Designing a minibinder for the P/Homo B domain of leupeptin-inactivating enzyme 1

How does a small protein grip a surface that is mostly polar and largely built from loops? That is the problem posed by our site on the P/Homo B domain of leupeptin-inactivating enzyme 1 from Streptomyces exfoliatus. Aspartates and asparagines abound, with a few valines and tyrosines among them, and any polar group that a binder covers needs a partner to replace the water it loses.

The target sequence: VPPGQSFENTADVNVPDSPAAAVSSPITVSGVTGNAPATTKVDVNIVHTYRGDLVVDLVAPDGTVYNLHNRSGGSADNLVQTYTVNASSEVANGVWNLRVKDTAAQDVGYINSWKITF

The starting design, a minibinder of 72 residues: GDDDADDDDDDDDADEPDTEAERQLRRETTQSAQQVMAAGSGEAAQRAYINIVRRGIRKKKAIRRARRAALS

The two are predicted to dock like this:
Amino acid sequence: VPPGQSFENTADVNVPDSPAAAVSSPITVSGVTGNAPATTKVDVNIVHTYRGDLVVDLVAPDGTVYNLHNRSGGSADNLVQTYTVNASSEVANGVWNLRVKDTAAQDVGYINSWKITF
Amino acid sequence: GDDDADDDDDDDDADEPDTEAERQLRRETTQSAQQVMAAGSGEAAQRAYINIVRRGIRKKKAIRRARRAALS
Repeated sequence: VPPGQSFENTADVNVPDSPAAAVSSPITVSGVTGNAPATTKVDVNIVHTYRGDLVVDLVAPDGTVYNLHNRSGGSADNLVQTYTVNASSEVANGVWNLRVKDTAAQDVGYINSWKITF
Repeated sequence: GDDDADDDDDDDDADEPDTEAERQLRRETTQSAQQVMAAGSGEAAQRAYINIVRRGIRKKKAIRRARRAALS
């Protein structure tokens, strides 16, 4: 059993132009006893033409939302970042979602991959 | 995912407002990506979408580099 438990989704998920509903990329976590740690790590790789229009959230299995990125970076491309999330109130097993919304028109992208590590 | 794309992205571009050329490129990139997904589905359409997005980003970088060179 490795010391850290990592789960990832490498499927590409399109982030269409606004106004569209947020898109989600799911990870089903199983085999983890108890709650997520306070040091839960989320690695995000989103390819996008305008990072400053993105809102990126981690959604726990019970629906609790942890905002990771809120429209920072302006006109820069792409969002490649590691986040540390105190998700210690959350049961680890279940379906976690990376939820991405493009909040302005005339840009596009896709979720390249993401990974959650307990 | 983990392609060998050259990630020479300079963070200097993060604080610059869009120029007209960059807005036009982004509009064209968006329109092309939407057309591919409207015309098809499945893995081939997905790959075309991704290629269009990547190409748009590379063109934006070229525009910004040329503009900065002209201003120096």

The binder has a long, acidic N-terminal loop followed by two helices. Helix 1 lies against the target's Y50, Q106 and V108, while helix 2 runs from the target's N14 past Y110 to D77. All the structures and binding outcomes here are computed predictions, and none comes from an assay. Each candidate carries substitutions chosen by a script and is compared with the best design so far, which I call the parent sequence.

1. We begin with D7I and D9N in the binder's loop, where neither aspartate has a lasting contact with the target. With this pair, the binder may well hold on about as before, by prediction, so the parent sequence stays. I7 rests against the target's V47, and N9 hydrogen bonds to its R51 and the backbone of V80. New contacts alone evidently do not guarantee a gain.

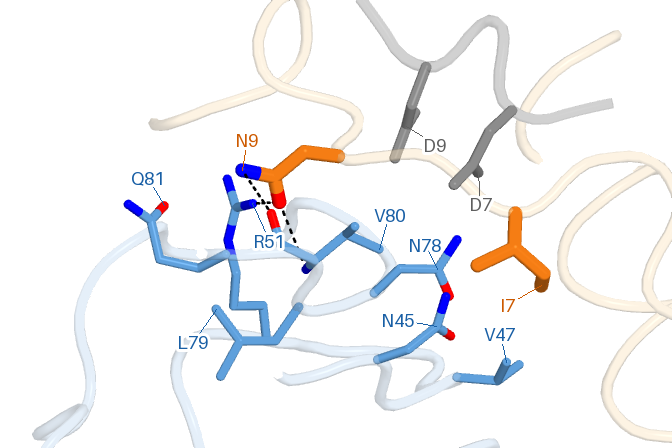
D9N and D7I near target V47, R51 and V80, with the old binder laid onto the new pose, old side chains gray, new ones orange and target residues blue. The close-ups each come from a single predicted structure, whose polar contacts are dashed; a bond that most other predictions lack is treated as absent in the text.

2. This candidate combines D7I with R27I in helix 1 and V53I in helix 2. D7 is unengaged, R27 grazes the target's Q106, and V53 sits on target V108, G109 and Y110. I'd call the set a predicted winner for binding, and it becomes the parent sequence. I27 now packs against Q106, I53 covers the same patch as the valine, and the binder's Y49 gains contact with Y110, while I7 finds no regular partner. Better nonpolar packing is a plausible reason, though no single substitution can take the credit.

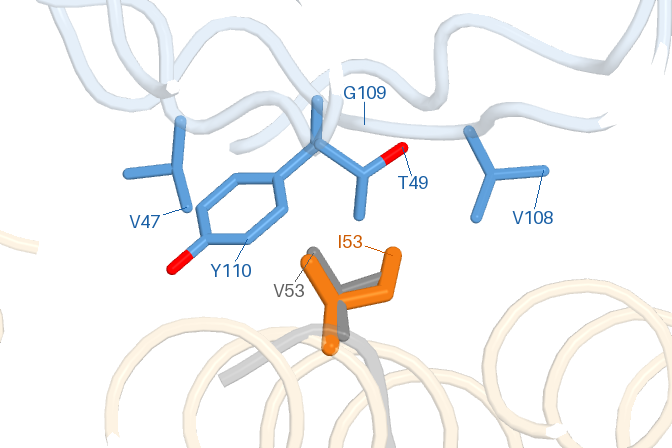
V53I beside target V108, G109 and Y110.

3. Now consider A14D in the loop and T30K in helix 1. A14 touches target G73, while T30 nestles among target D17, Q106 and V108 and hydrogen bonds to the backbone of Q106 and D107. This variant, set against the parent sequence, is a weaker predicted binder and is dropped. It cannot be placed reliably on the target, so I have no new contacts to describe. A long lysine may not fit the threonine's niche, but the added aspartate could also matter.

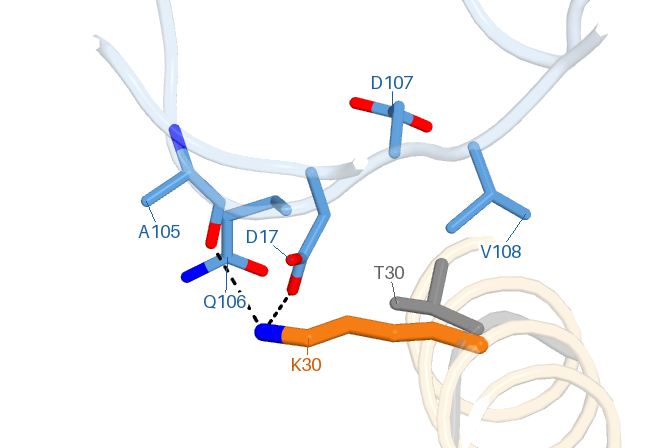
T30K with target D17, Q106, D107 and V108.

4. D9N and D10N neutralize unengaged loop aspartates, and I50N replaces a helix 2 isoleucine lying on target D12 and Y110. With these in place, the modelled target is engaged about as well as by the parent sequence, which we keep. N9 again bonds to target R51 and V80, N10 stays free, and N50 hydrogen bonds to D12 while still touching Y110. Helix 1 loses some packing, which may offset those additions.

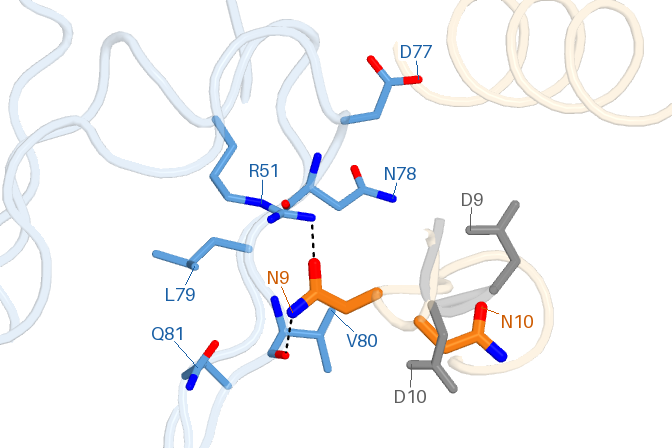
D9N and D10N near target R51, D77 and V80, with the old binder laid onto the new pose.

5. Next come D8W and A14N in the loop, with R54F in helix 2. D8 has no settled partner, A14 touches target G73, and R54 hydrogen bonds to target Y110. The likely effect, as computed, is that binding gets weaker, and we discard the candidate. W8 spreads across the target's N45, I46, V47, N78 and V80, and N14 bonds to its R51, but F54 holds nothing. Losing the arginine may outweigh the tryptophan's broad contact.

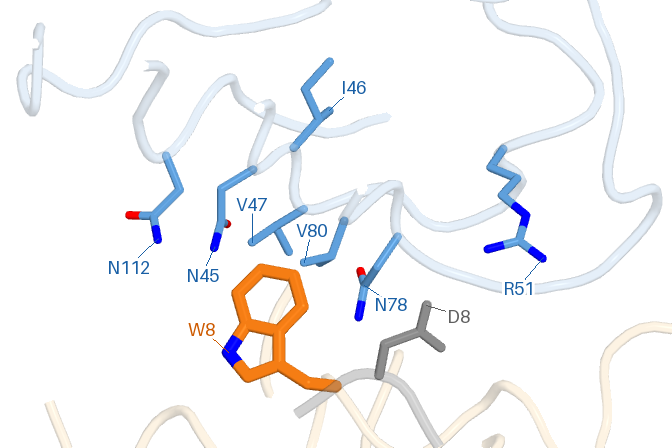
D8W with target N45, I46, V47, N78 and V80.

6. Here R54Y replaces the same arginine, alongside D4N and A5N in the loop, where D4 brushes target N112 and A5 is free. The combination seems to diminish predicted affinity and is not kept. Neither asparagine engages. Y54 retains a hydrogen bond to target Y110 and packs on it and V47, although the binder's I50 slips off target D12. These contacts do not readily explain the loss, but both aromatic replacements of R54 have come with a setback.

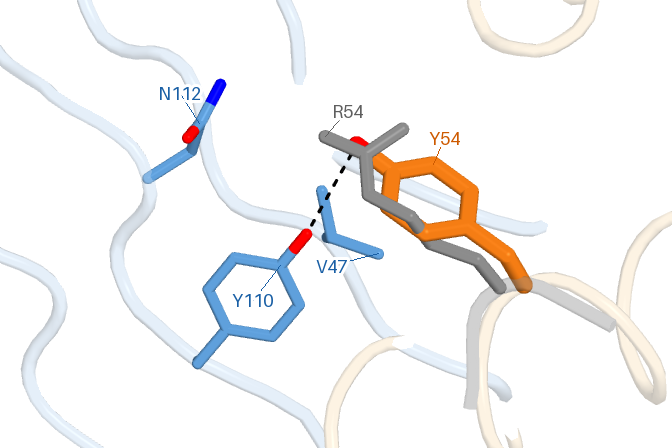
R54Y with target V47, Y110 and N112.

7. A5D and A21E put acids at noncontacting positions in the loop and helix 1, while I53V shortens the side chain over target V108, G109 and Y110. With these substitutions, the modelled binder may well bind much as before, and the parent sequence stands. V53 still reaches V108 and Y110, D5 only skims target N112, and E21 stays clear. This suggests that either branched residue can serve at position 53.

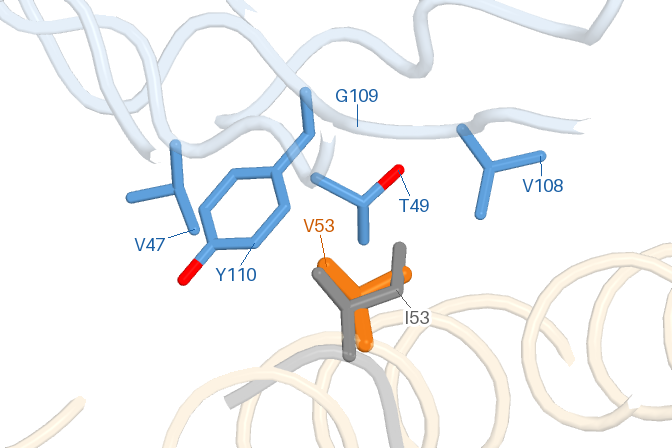
I53V beside target V108, G109 and Y110.

8. D8A in the loop and Q35R in helix 1 alter residues without regular contacts, and I50N again replaces the isoleucine on target D12 and Y110. I'd call this neutral for predicted binding, so nothing is carried forward. A8 and R35 remain unengaged, while N50 bonds to D12 and rests on Y110. As in candidate 4, a polar contact may compensate for lost nonpolar packing.

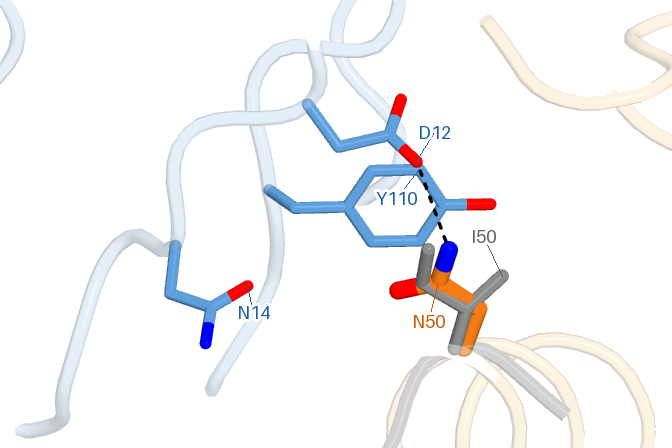
I50N with target D12, N14 and Y110.

9. D8V changes the same free loop aspartate, and R64Y replaces a helix 2 arginine that hydrogen bonds to target S75. The variant, set against the parent sequence, is a roughly equivalent binder in the prediction and is not adopted. V8 just grazes target N78, and Y64 makes no lasting contact. The bond from R64 therefore looks dispensable, at least in this company.

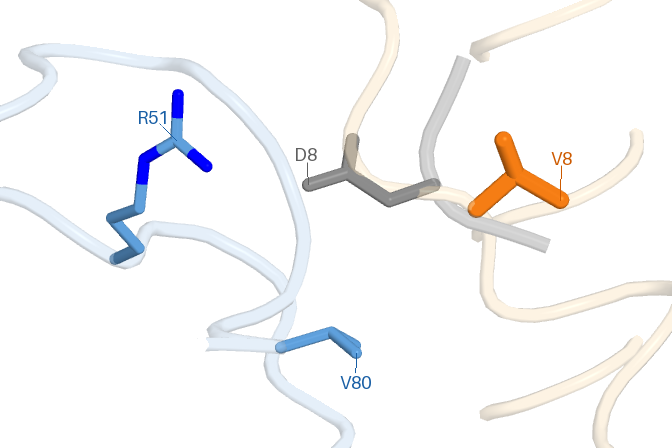
D8V near target R51 and V80.

10. T30Y changes the threonine bonded to the target backbone at Q106 and D107. It comes with Y49T and K61R in helix 2, where Y49 lies on target N14, G109 and Y110 and bonds to the backbone of V15 and G109, and K61 forms a salt bridge with target D77. With these in place, the target is predicted to be engaged worse than by the parent sequence, which we retain. No trustworthy pose emerges. Crowding at position 30 and a gap at 49 are both plausible causes.

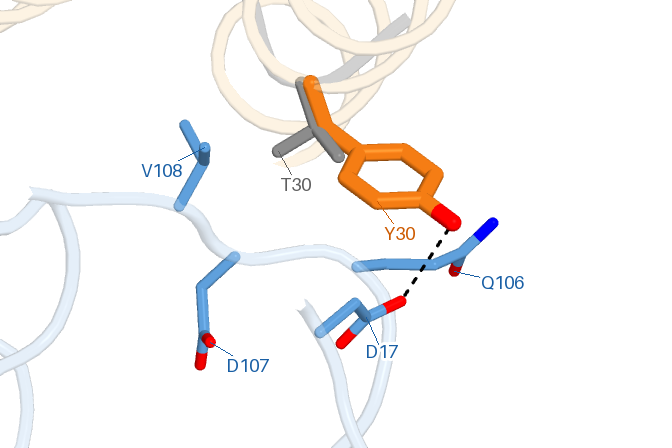
T30Y with target D17, Q106, D107 and V108.

11. This candidate pairs D9N, at the unengaged loop aspartate, with K61R, at the lysine facing target D77. The expected effect is that binding gets stronger, and this is our new parent sequence. N9 hydrogen bonds to target R51 and the V80 backbone and packs against V80, while R61 keeps the salt bridge. The amide may secure the loop, and arginine may pair better with the carboxylate. Since D9N brings no gain in candidates 1 and 4, I cannot credit it alone.

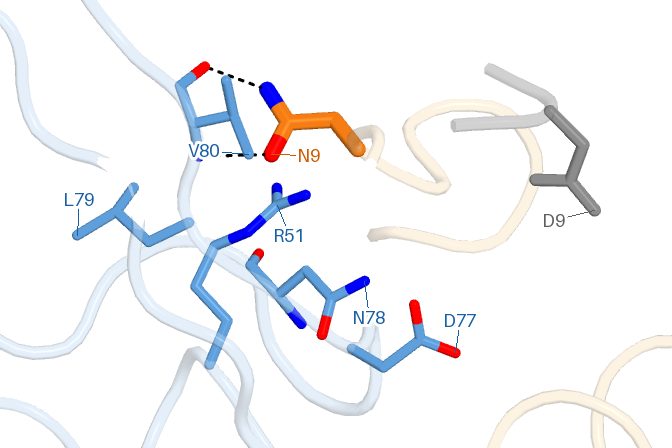
D9N near target R51, N78 and V80, with the old binder laid onto the new pose.

12. N9Y replaces that asparagine bonded to target R51 and V80, P17H changes a loop proline that skims target S75, and I27H changes the isoleucine on target Q106. Together they seem to leave computed affinity intact, and the parent sequence stays. Y9 bonds through its backbone to target N78, and each histidine touches what its predecessor did. The loop apparently has more than one way to attach.

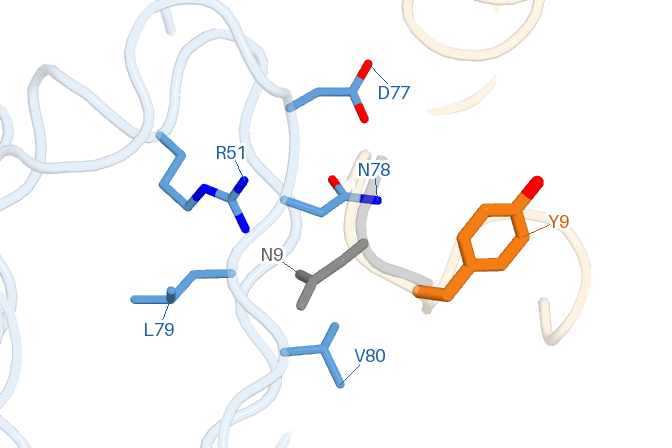
N9Y with target R51, N78 and V80.

13. Now we have I7W and P17L in the loop and R26Y in helix 1. In this parent, I7 lies on target V47 and N112, P17 brushes target S75, and R26 stretches across target T49, Y50 and D107 while bonding to the Q106 backbone. With these substitutions, the binder may well bind far less avidly, according to the prediction, and we reject them. The pose is too uncertain to read. I suspect that tyrosine cannot reproduce arginine's flexible reach, though the bulky tryptophan could contribute.

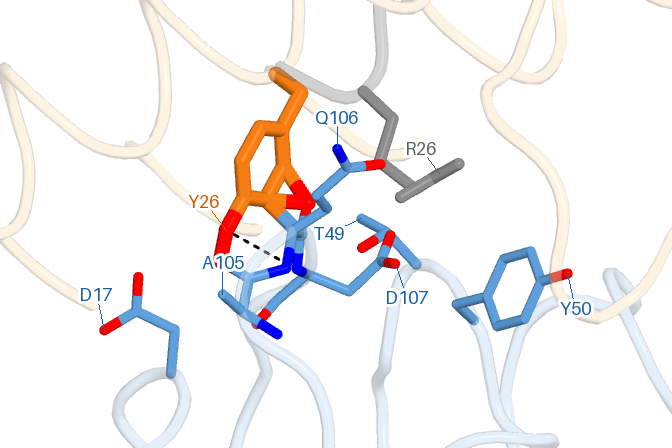
R26Y with target T49, Y50, Q106 and D107.

14. D8V, N9S and D18E all fall in the loop. The backbone of D8 bonds to target N78, N9 holds target R51 and V80, and D18 lightly touches target Y50 and S75. I'd call this trio a winner for modelled binding, and it becomes the parent sequence. V8 preserves the backbone bond, S9 hydrogen bonds to the backbone of N78 and V80, E18 settles on S75, and the binder's A14 meets target G73. A small hydroxyl and less negative charge near target D77 may help the loop lie close, although the contributions cannot be separated.

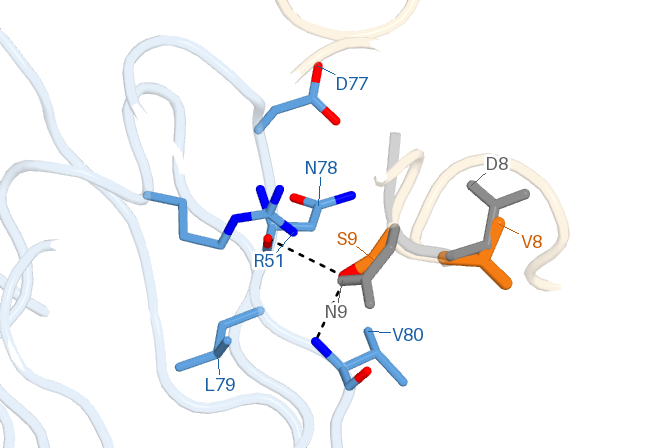
N9S and D8V with target D77, N78, L79 and V80.

15. V8A and S9D replace the loop residues that bond to target N78 and V80. This variant, set against the parent sequence, is computed to be a weaker binder and is set aside. Those hydrogen bonds disappear: A8 scarcely reaches V80, while D9 packs on it and forms a salt bridge with target R51. The charge pair seems to be a poor exchange for bonds to the target's backbone.

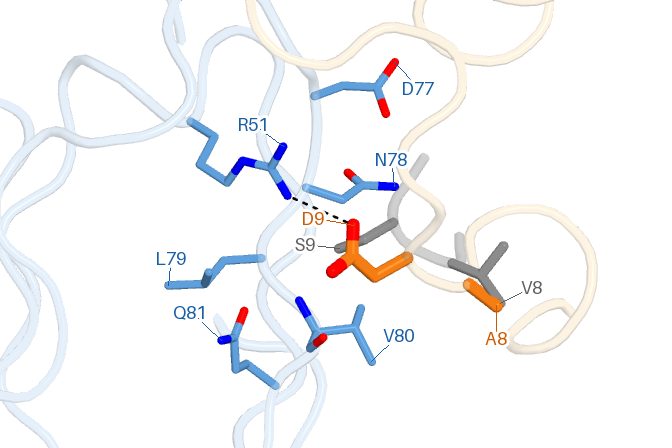
S9D and V8A with target R51, N78 and V80.

16. I7D, S9D and I50N change the residues that respectively cover target V47, bond to target N78 and V80, and lie on target D12 and Y110. With these in place, the modelled target is engaged far worse than by the parent sequence, which remains. D7 makes only glancing contacts, D9 has no stable partner, and the binder's V8 loses its bond to N78, while N50 behaves as before. Because I50N is tolerated in earlier candidates, I suspect the added acids, which are costly to strip of water near an already acidic surface.

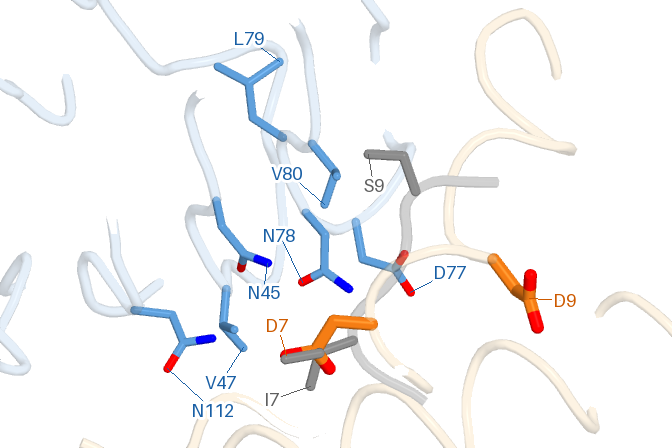
I7D and S9D with target V47, D77, N78 and V80.

17. I27Q, I50Q and I57L replace helical isoleucines resting on target Q106, on D12 and Y110, and on D77, respectively. The likely effect is that predicted binding gets weaker, so none is kept. Q27 hardly touches Q106, Q50 keeps its packing and bonds to D12, and L57 reaches target T49 as well as D77. The binder's loop also loses contacts at positions 7 to 9. That loosening and the poorer packing at 27 may be responsible.

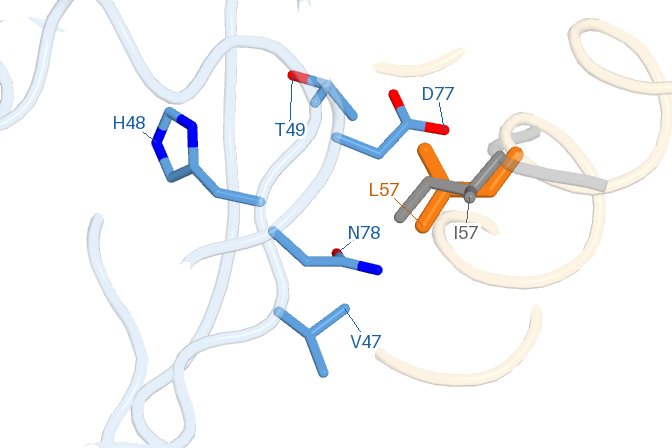
I57L with target H48, T49 and D77.

18. T19S changes a free loop residue, Y49W enlarges the tyrosine on target N14, G109 and Y110, and I50N replaces its neighbour on target D12 and Y110. The set seems to diminish modelled affinity and is dropped. S19 stays free, and N50 again bonds to D12. W49 keeps the bond to the G109 backbone and adds one to N14, but packs on N14 and target V108, leaving Y110. The larger ring may shift the helices, since the binder's T30 loses target D107 and its K60 loses a salt bridge to target D77.

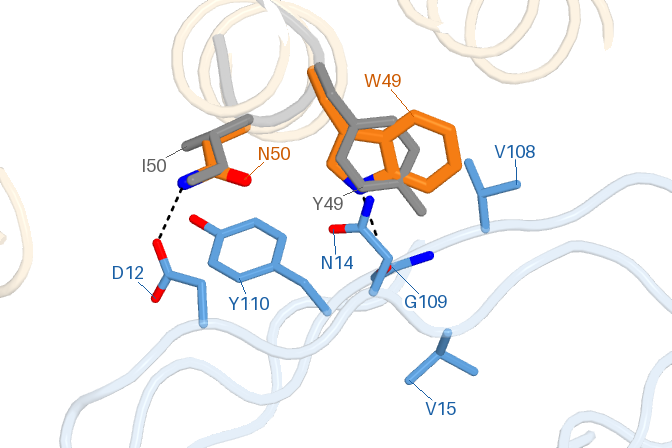
Y49W and I50N with target D12, N14, V108, G109 and Y110.

19. R26H replaces the arginine spanning target T49, Y50, Q106 and D107, and I57Y replaces the isoleucine against target D77. With this pair, the prediction is that the binder may well bind far less avidly, and the parent sequence stays. No dependable pose is found. Histidine may be too short at 26, or tyrosine too large at 57, and this candidate cannot distinguish the two.

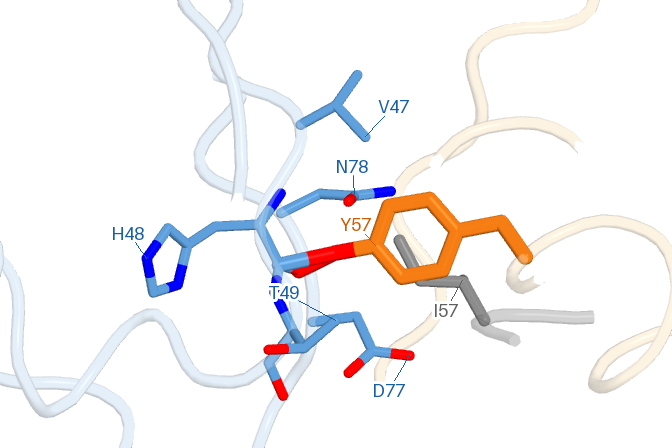
I57Y with target H48, T49 and D77.

The best design overall is candidate 14, which differs from the start by D7I, D8V, D9S, D18E, R27I, V53I and K61R. It is predicted to bind far better than the starting design, with moderate confidence in the modelled interface.

Its sequence: GDDDADIVSDDDDADEPETEAERQLRIETTQSAQQVMAAGSGEAAQRAYINIIRRGIRKKRAIRRARRAALS

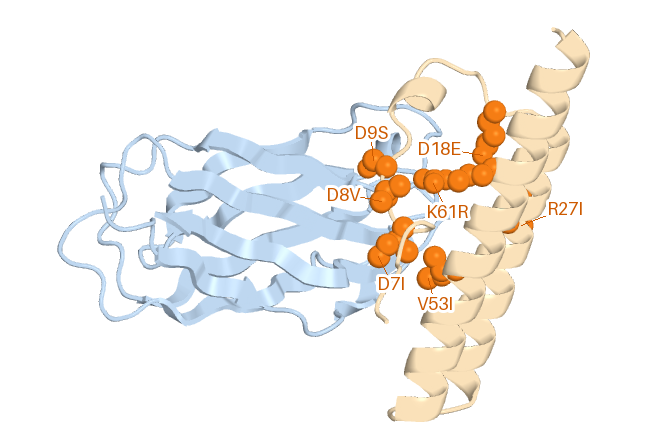
The whole final complex, with the target pale blue, the binder pale orange and side chains that differ from the start as orange spheres.

So what does this target want? On helix 1, the predictions favor a long arginine at 26 and a compact threonine at 30, both bonding to the target's backbone around Q106, with isoleucine or perhaps histidine packing at 27. On helix 2, they favor tyrosine at 49 and a branched nonpolar residue at 53 over the target's V108 to Y110 stretch, along with arginine at 54. Target D77 is met by isoleucine at 57 and positive side chains at 60 and 61. Binder positions 50 and 64 appear more forgiving.

In the binder's loop, the predictions favor nonpolar residues at 7 and 8 and a small, neutral hydrogen bonder at 9, lying along target V47, N78 and V80. They argue against returning acids to 7 and 9, putting rings at 26, 54 or 57, enlarging 30, or resizing 49. Each of those cautions is an inference from substitutions made in groups.